# A nanobody and its variants against a DUF3368 domain-containing protein

The starting design was a 120-residue nanobody set against a DUF3368 domain-containing protein. Every structure and every effect on binding described here was predicted by computer rather than measured.

Target sequence: MECATMIVSNSTPLINFAAIQRLDILEQLFATIYIPAAVKQEVLVKGAAYNSADEIRNAAFIRTMSIRNVALFNSLRMDLDDGEAEAITLALEQDAELVLLDEAAGRKTAKFHNLTMSGSIGCLATAKQQGLITEIKPILNMMQDKARYWLSKSLYQHVLLKCDELG

Starting design: EVQVVESGGGLVQPGGSLRLSCAASGFSESFSVVQIGWYRQAPGNQHERVAIIHSSGPTFYPDSVKGRFTISRDNAKNTGYLQMNSLKSEDTAVYYCAAHMIRLPFTQYWGQGTQVTVSS

Here is the predicted structure of the unmutated complex.
């Protein structure tokens, strides 16, 4: 009997792809993504701000799952927002293969717990490698414009260099 | 080290069928956590993904091949397959298998390619 592969996501990666109407990229990369209730609430609220709440609500590949370890969640939320704390709790409970996190505090905590993680940039790089997109630069620019996904100038240039798009 | 080898290409008439195989070996983890994709490239063009099968089962196809191509896998044999039906001249290309583990999303392992030619 095979164990199911499980990908858990926080709000920010979903909002970034939904805001540019490219949730299709995440579906093609991962097939199914699991989110806890706090993340679902947050993406629907923020998705409304980007006129993408219906796309998120109707995305069958995004599945909701409740956490069970409330004590761990409460411990994590001392330093993390509710979405990050629930996403990391769910990932630990389910022994998730990958957790999607974009923000420094959540990523640091996930690393401390030995979770394998990626984020919006990692998803774009993989999508380019798989031929789902030709260049990441235009998509990053759209995410900055439409999702307010801010990158420092040095990180932006580093990502483009790593993906062979800086010159 | 990881190796990926394609087979099953050849010459076929329009409307015909071919079945491509993708044998993968050398992964540090079970083949059941490996994603398999099929790609094609005609001369002078960029490669196009024509099928992917996720370790959890779901499959994806572009509109150009949907309904005609079927990807499958046999985890016991560490092998992926591409069944290509109703072949058209525009399907002529070198077909490549690529594999990766979901935990290593940036690393794809490519085969050498197998030629598929569709002509009357």
């Amino acid at each position: 009997m095979e164990c199911a592969t499980m990908i858990v996501s926080n709000s920010t990666p979903l909002i970034n792809f939904a805001a540019i109407q490219r949730l299709d990229i995440l579906e093609q990369l991962f097939a199914t993504i699991y989110i806890p209730a706090a993340v679902k609430q947050e993406v629907l609220v923020k998705g409304a701000a980007y006129n993408s709440a219906d796309e998120i609500r109707n995305a069958a590949f995004i599945r909701t799952m409740s956490i069970r370890n409330v004590a761990l969640f409460n411990s994590l939320r001392m330093d993390l927002d509710d979405g990050e704390a629930e996403a990391i709790t769910l990932a630990l409970e389910q022994d998730a293969e990958l957790v999607l996190l974009d923000e420094a505090a959540g990523r640091k905590t996930a690393k401390f717990h030995n979770l394998t993680m990626s984020g919006s940039i990692g998803c774009l790089a993989t999508a380019k490698q798989q031929g789902l997109i030709t260049e990441i630069k235009p998509i990053l620019n759209m995410m900055q414009d439409k999702a307010r996904y801010w990158l420092s100038k040095s990180l932006y240039q580093h990502v483009l260099l790593k993906c062979d798009e800086l010159g | 080290e990881v190796q990926v080898v394609e087979s099953g290409g050849g010459l076929v008439q329009p409307g015909g069928s071919l079945r491509l195989s993708c044998a993968a070996s050398g992964f540090s983890e079970s083949f059941s956590v490996v994603q398999i994709g099929w790609y094609r490239q005609a001369p002078g063009n960029q490669h196009e993904r024509v099928a992917i099968i996720h370790s959890s089962g779901p499959t994806f196809y572009p509109d150009s091949v949907k309904g005609r191509f079927t990807i499958s896998r046999d985890n016991a044999k560490n092998t992926g397959y591409l069944q290509m039906n109703s072949l058209k001249s525009e399907d002529t290309a070198v077909y490549y298998c690529a594999a990766h583990m979901i935990r290593l999303p940036f690393t794809q392992y490519w085969g050498q390619g197998t030629q598929v030619t569709v002509s009357s």

Numbering runs sequentially along each chain, not by an antibody scheme. The binder's CDR2 lay along the end of a target helix and the following loop, Glu27 to Ala31, gripping them with His54, Pro58 and Phe60. Framework residues Tyr39 and Arg49 reached target Gln130 on another helix. In CDR3, Ile102 rested against target Ile7 and Phe30, among others, while Arg103 formed a salt bridge with target Glu97.

Each variant was built on, and compared with, the best design so far, called the template.

## p.His54Gln + p.Phe106Val

This pair greatly weakened predicted affinity. Binder His54 had hydrogen-bonded to the backbone of target Gln28 and lain against Leu29, Phe30 and Ala31, while Phe106 in CDR3 had covered target Gly122 and Ala125. With both rings gone, the binder could not be placed reliably, and the cost of each edit could not be separated.

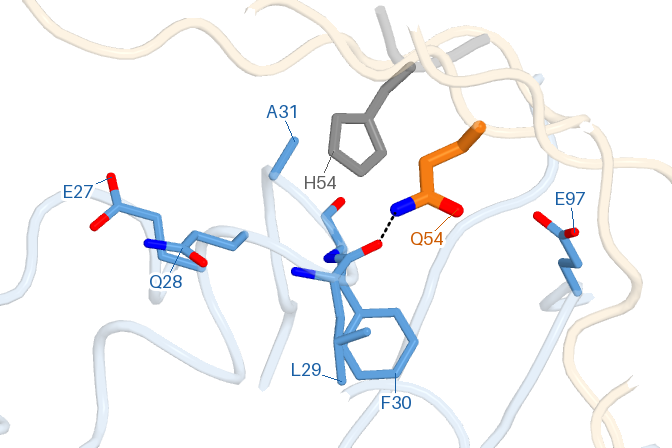
The p.His54Gln site, with the old side chain in gray, the new one in orange and target residues, including Gln28 to Ala31, in blue. Dashes in these pictures mark polar contacts in a single prediction; the text goes by what most predictions agree on, which may be fewer bonds.

## p.Phe60Asn + p.Thr107Ser

For this variant, predicted binding was far lower. Binder Phe60 had leaned on target Glu27 and Gln28, whereas Thr107 in CDR3 had only grazed target Gln129. No dependable pose emerged. Replacing a broad ring with a small amide seemed the likelier cause, though neither edit was tested alone.

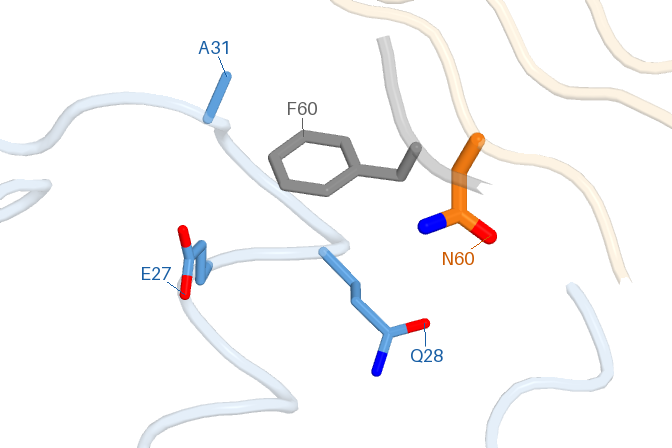
The p.Phe60Asn site beside target Glu27, Gln28 and Ala31.

## p.His54Asn

The p.His54Asn variant was predicted to perform far worse than the template, and its position on the target became uncertain. Asparagine can donate a hydrogen bond, but it is shorter than histidine and has no ring. It probably could not both reach the backbone of target Gln28 and cover Leu29 to Ala31.

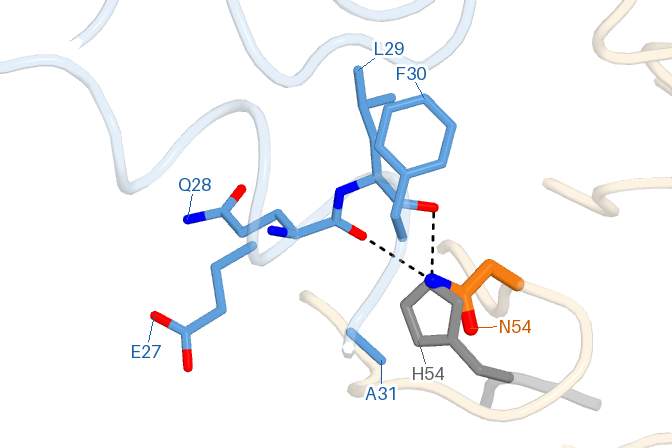
The p.His54Asn site with target Glu27 to Ala31.

## p.Phe60His + p.Phe106Thr

Introducing these edits brought a steep decline in modelled binding and left no trustworthy pose. Both put smaller, more polar groups where binder phenylalanines had met the target, one at Glu27 and Gln28, the other at Gly122 and Ala125. Lost nonpolar contact at either site could have been responsible.

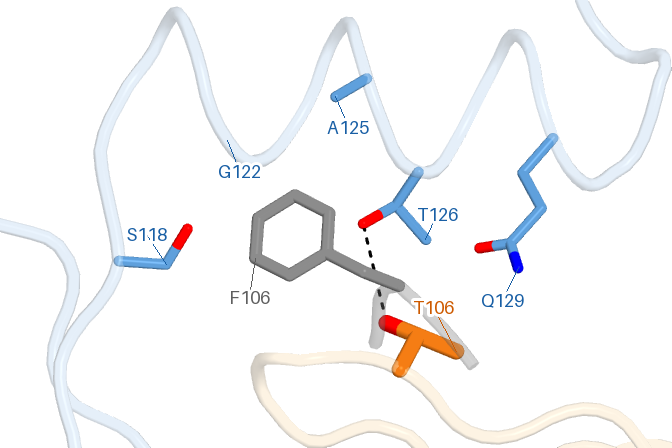
The p.Phe106Thr site near target Gly122, Ala125 and Gln129.

## p.His100Phe + p.Phe106Ile

These CDR3 edits improved predicted affinity. Binder His100 had hydrogen-bonded to target Gln130, whereas Phe100 settled against target Phe30 and Thr126, whose ring and methyl group suit a nonpolar partner. Binder Ile106 met target Thr116, giving up the contacts of Phe106 with Gly122, Ala125 and Gln129.

The pose shifted, and CDR1 gained hydrogen bonds from Ser32 to target Glu97 and from Gln35 to the backbone of target Gln28. Both edits entered the template, although this comparison could not divide the credit.

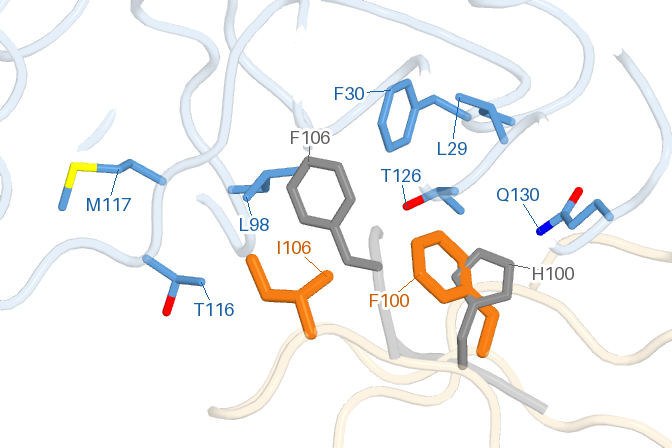
The p.His100Phe + p.Phe106Ile sites, with the old binder laid onto the new pose, near target Phe30, Thr116, Thr126 and Gln130.

## p.Val34Gln + p.Phe60Tyr

For this pair, computed binding was lower. Gln34 in CDR1 kept valine's contact with target Thr5 and added a hydrogen bond to it. Binder Tyr60 likewise kept the ring's contacts and bonded to the backbone of target Glu27. However, the pose moved, separating binder Ser32, Ser55 and Phe100 from target Glu97, Thr5 and Thr126, respectively. Those losses may have outweighed the new bonds.

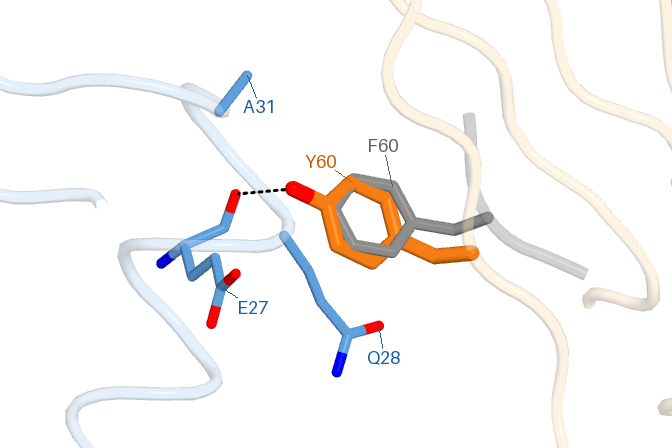
The p.Phe60Tyr site beside target Glu27, Gln28 and Ala31.

## p.Pro58Lys

This CDR2 variant was predicted to outperform the template. Binder Pro58 had touched target Ala31, and lysine preserved that contact while adding a salt bridge to target Glu27. Its long, positively charged side chain apparently reached the acid without disturbing the rest of the interface. The edit was carried forward.

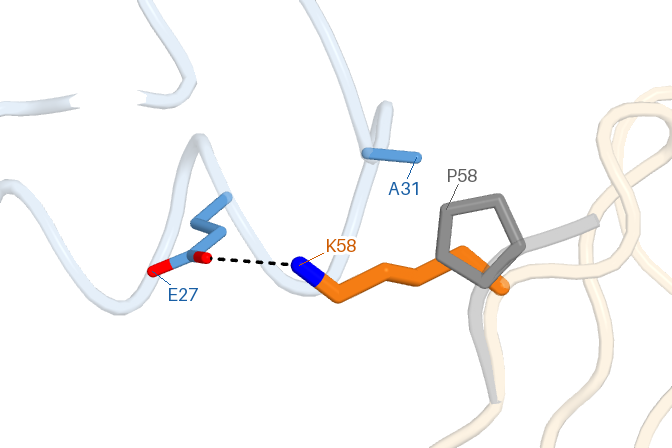
The p.Pro58Lys site with target Glu27 and Ala31.

## p.Pro105Gly

Introducing glycine here in CDR3 produced a decline in predicted binding. Binder Pro105 had no lasting contact in the template, and Gly105 only brushed target Thr116. The effect was probably indirect, since glycine frees a backbone that proline restrains. Among other rearrangements, binder Phe100 traded target Phe30 for Gln130, and binder Val34 left target Thr5.

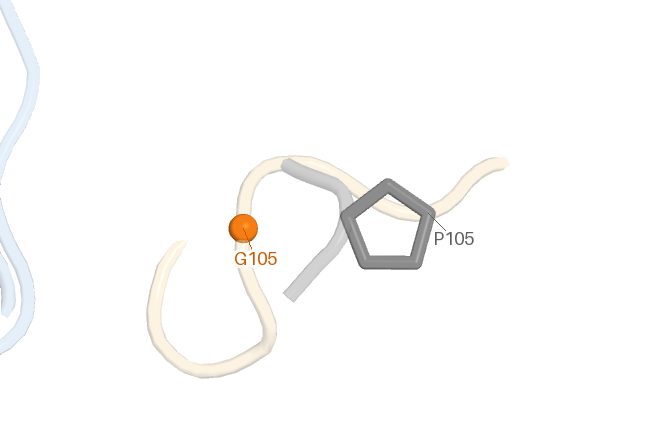
The p.Pro105Gly site, with no target residue close enough to be drawn.

## p.Phe60Glu + p.Thr107Asn

These edits sharply weakened expected affinity, and no reliable complex was obtained. Glutamate removed the binder's ring from target Glu27 and Gln28 and would have brought a negative charge near the former, making repulsion plausible. Binder Thr107 had made only glancing contact with target Gln129, but its replacement may also have mattered.

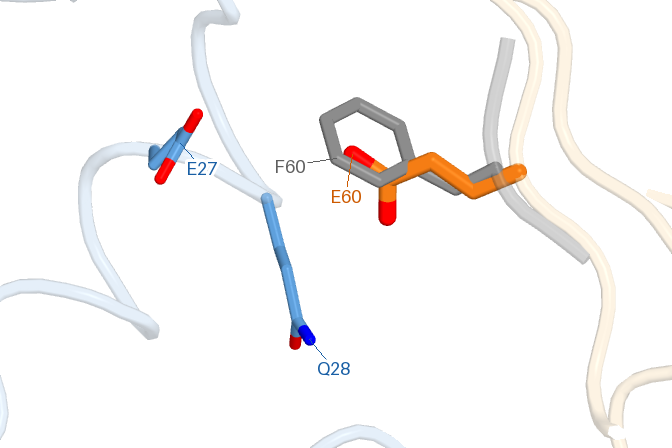
The p.Phe60Glu site beside target Glu27 and Gln28.

## p.Ser55Arg + p.Phe100Ile

Modelled binding was far lower for this pair, with the pose left unresolved. Ser55 in CDR2 had hydrogen-bonded to target Thr5, where arginine may have been too bulky. At binder position 100, a branched isoleucine may have failed to match the flat ring's fit against target Phe30 and Thr126.

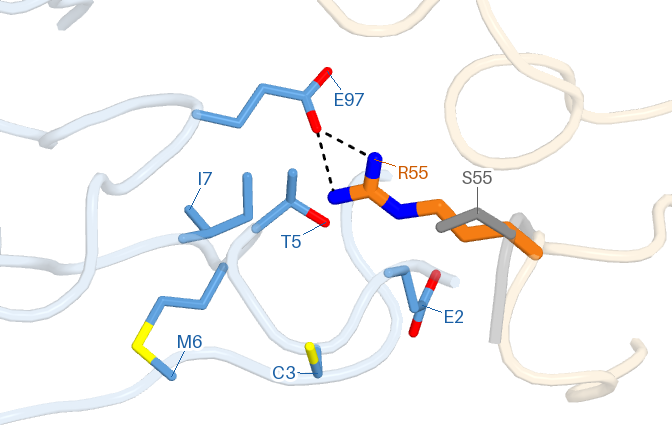
The p.Ser55Arg site near target Glu2, Thr5, Ile7 and Glu97.

## p.Phe100Thr + p.Thr107Asn

This variant fared far worse than the template in the prediction. Binder Thr100 lost the ring's contacts with target Phe30 and Thr126 and only skimmed Gln130. Binder Asn107 did not maintain even the light touch on target Gln129. The shrunken side chain at position 100 offered the more obvious explanation, though it was not isolated.

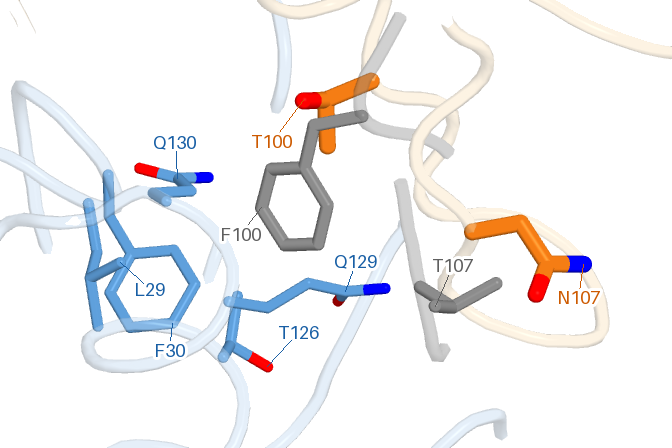
The p.Phe100Thr + p.Thr107Asn sites with target Phe30, Thr126, Gln129 and Gln130.

## p.Gln35Asn + p.Gln108Glu

Making these edits gave a large drop in computed binding and no settled pose. Gln35 in CDR1 had bridged the target's Gln28 backbone and Gln130 through hydrogen bonds, and Gln108 in CDR3 had also bonded to Gln130. Asparagine shortens the reach, while glutamate replaces a donor with a negative charge, so either could have broken this network.

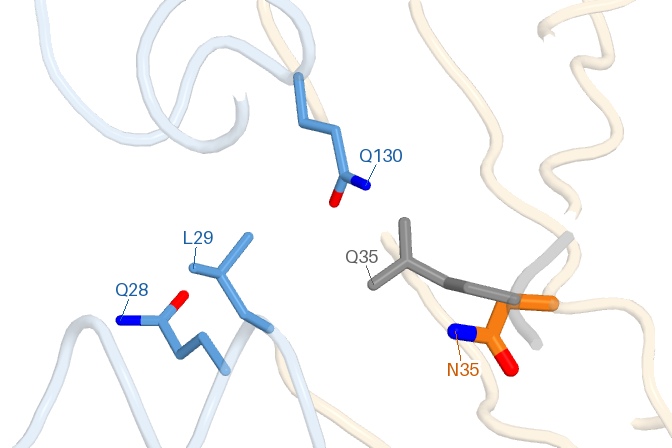
The p.Gln35Asn site with target Gln28, Leu29 and Gln130.

## p.Ser56Tyr

This edit severely weakened predicted affinity. Ser56 in CDR2 had scarcely met target Ala31, yet with tyrosine the binder could no longer be positioned with certainty. The contacts did not explain so large an effect, although the ring may have crowded the target or distorted the loop.

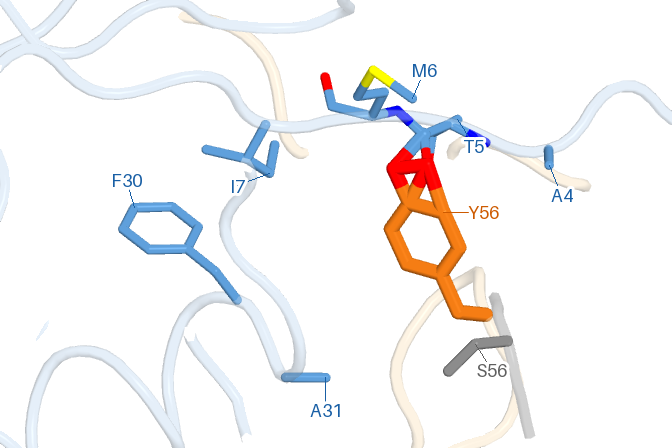
The p.Ser56Tyr site near target Ala4 to Ile7, Phe30 and Ala31.

## p.Phe60Met + p.Gln108Arg

For this combination, expected binding was much lower, and the pose was indeterminate. Methionine kept binder position 60 nonpolar but offered no flat face to target Glu27 and Gln28. Arginine put a longer, charged group where binder Gln108 had bonded to target Gln130. Either change could have spoiled the fit.

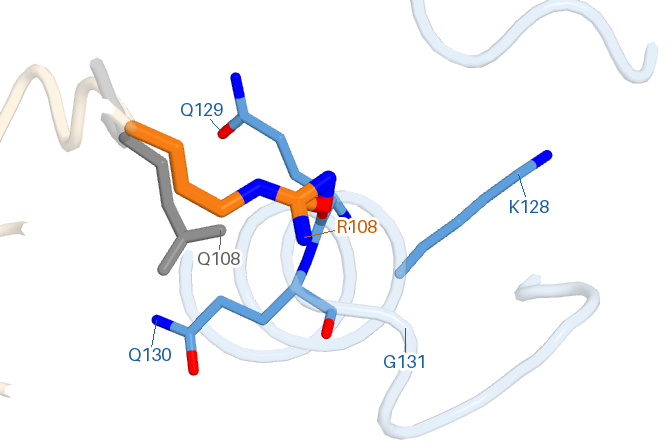
The p.Gln108Arg site beside target Lys128 to Gly131.

## p.Val34Asn + p.Pro105Gly

This variant was predicted to perform far better than the template. Binder Asn34 exchanged valine's contact with target Thr5 for a hydrogen bond to Glu97, a natural partner for an amide donor. Binder Gly105 made no lasting contact, but nearby Arg103 gained a salt bridge to target Asp95 and a hydrogen bond to its backbone. Some contacts lapsed, including that of binder Phe100 with target Phe30.

Because p.Pro105Gly alone had been unfavorable on the same template, Asn34 made the difference between the two variants. Whether it needed the glycine remained untested. Both edits were carried forward.

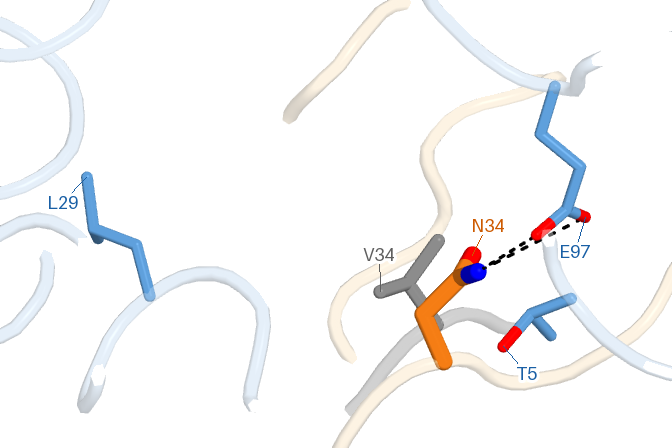
The p.Val34Asn site with target Thr5, Leu29 and Glu97.

## p.Phe100Gln

Introducing glutamine led to a decline in modelled binding. Binder Phe100 had rested on target Thr126, whereas Gln100 made only faint contact with Leu29, Thr126 and Gln130. Binder Ile106 also left target Thr116 for Leu98, and binder Thr107 lost a hydrogen bond to target Gln129. The ring had probably helped to seat the rest of CDR3.

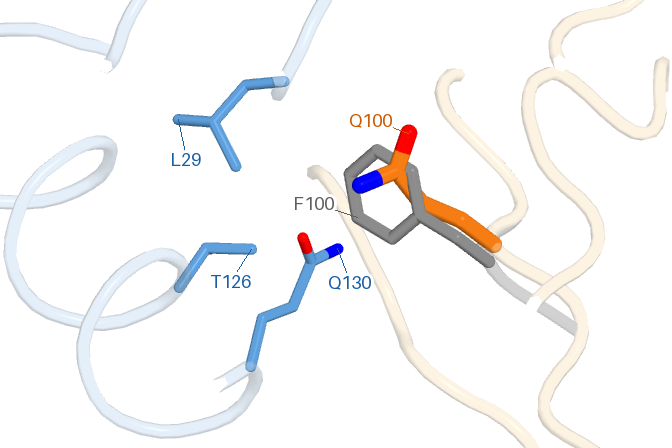
The p.Phe100Gln site among target Leu29, Thr126 and Gln130.

## p.Asn34Arg + p.Phe60Ser

Together these edits greatly reduced predicted affinity, leaving no credible pose. Binder Asn34 had bonded to target Glu97, and arginine, although complementary in charge, may have been too long for the space. Serine at binder position 60 also removed the ring from target Glu27 and Gln28, so the cause remained ambiguous.

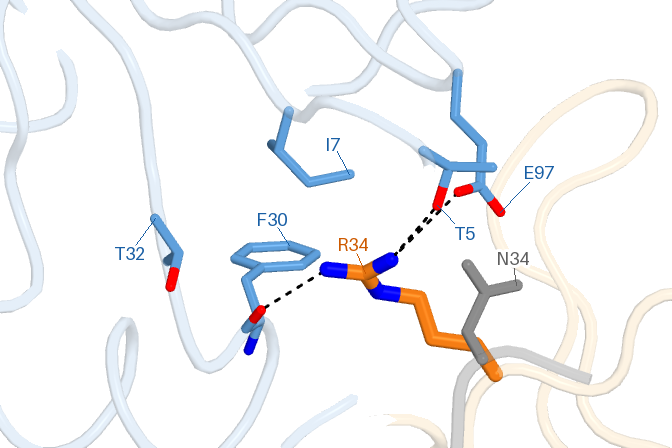
The p.Asn34Arg site near target Thr5, Ile7, Phe30 and Glu97.

## p.Phe100His

With histidine restored, computed binding was far lower. Binder His100 regained its hydrogen bond to target Gln130 in place of the contact with Thr126. Meanwhile, binder Ser32 and Gln35 lost their bonds to target Glu97 and the Gln28 backbone. This single edit suggested that a nonpolar ring supported the wider interface better than a polar one.

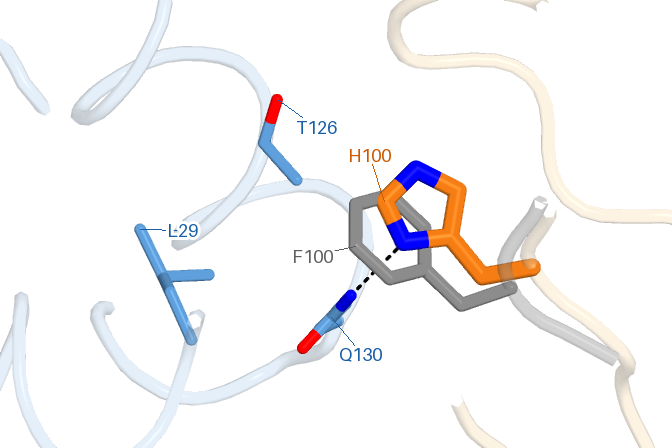
The p.Phe100His site among target Leu29, Thr126 and Gln130.

## The final template

The best design carried p.Val34Asn + p.Pro58Lys + p.His100Phe + p.Pro105Gly + p.Phe106Ile, and its predicted binding was far better than that of the starting design.

Final design: EVQVVESGGGLVQPGGSLRLSCAASGFSESFSVNQIGWYRQAPGNQHERVAIIHSSGKTFYPDSVKGRFTISRDNAKNTGYLQMNSLKSEDTAVYYCAAFMIRLGITQYWGQGTQVTVSS

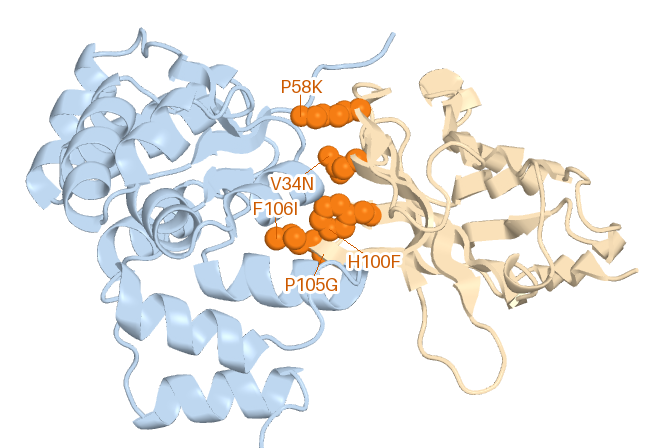
The whole final complex, with the target in pale blue, the binder in pale orange and side chains that differ from the start as orange spheres.

## What the predictions favored

Along target Glu27 to Ala31, the predictions favored a binder with histidine at 54 for shape and backbone hydrogen bonding, lysine at 58 for charge pairing, and phenylalanine at 60. Every replacement of Phe60 fared worse, though always alongside another edit. Target Asp95 and Glu97 were best met by donors and positive charge, supplied by binder Ser32, Asn34 and Arg103.

At the target helix bearing Thr126, Gln129 and Gln130, the preferred arrangement was a nonpolar ring at binder position 100, accompanied by polar Gln35, Tyr39, Thr107 and Gln108. Binder Ile102 and Ile106 added aliphatic contact with target Phe30, Leu98 and Thr116.

The predictions argued against a shorter side chain at binder position 54, a bulky ring at 56, polar residues at 100, and glycine at 105 without Asn34. An added hydrogen bond was no guarantee of better predicted binding when established contacts gave way elsewhere.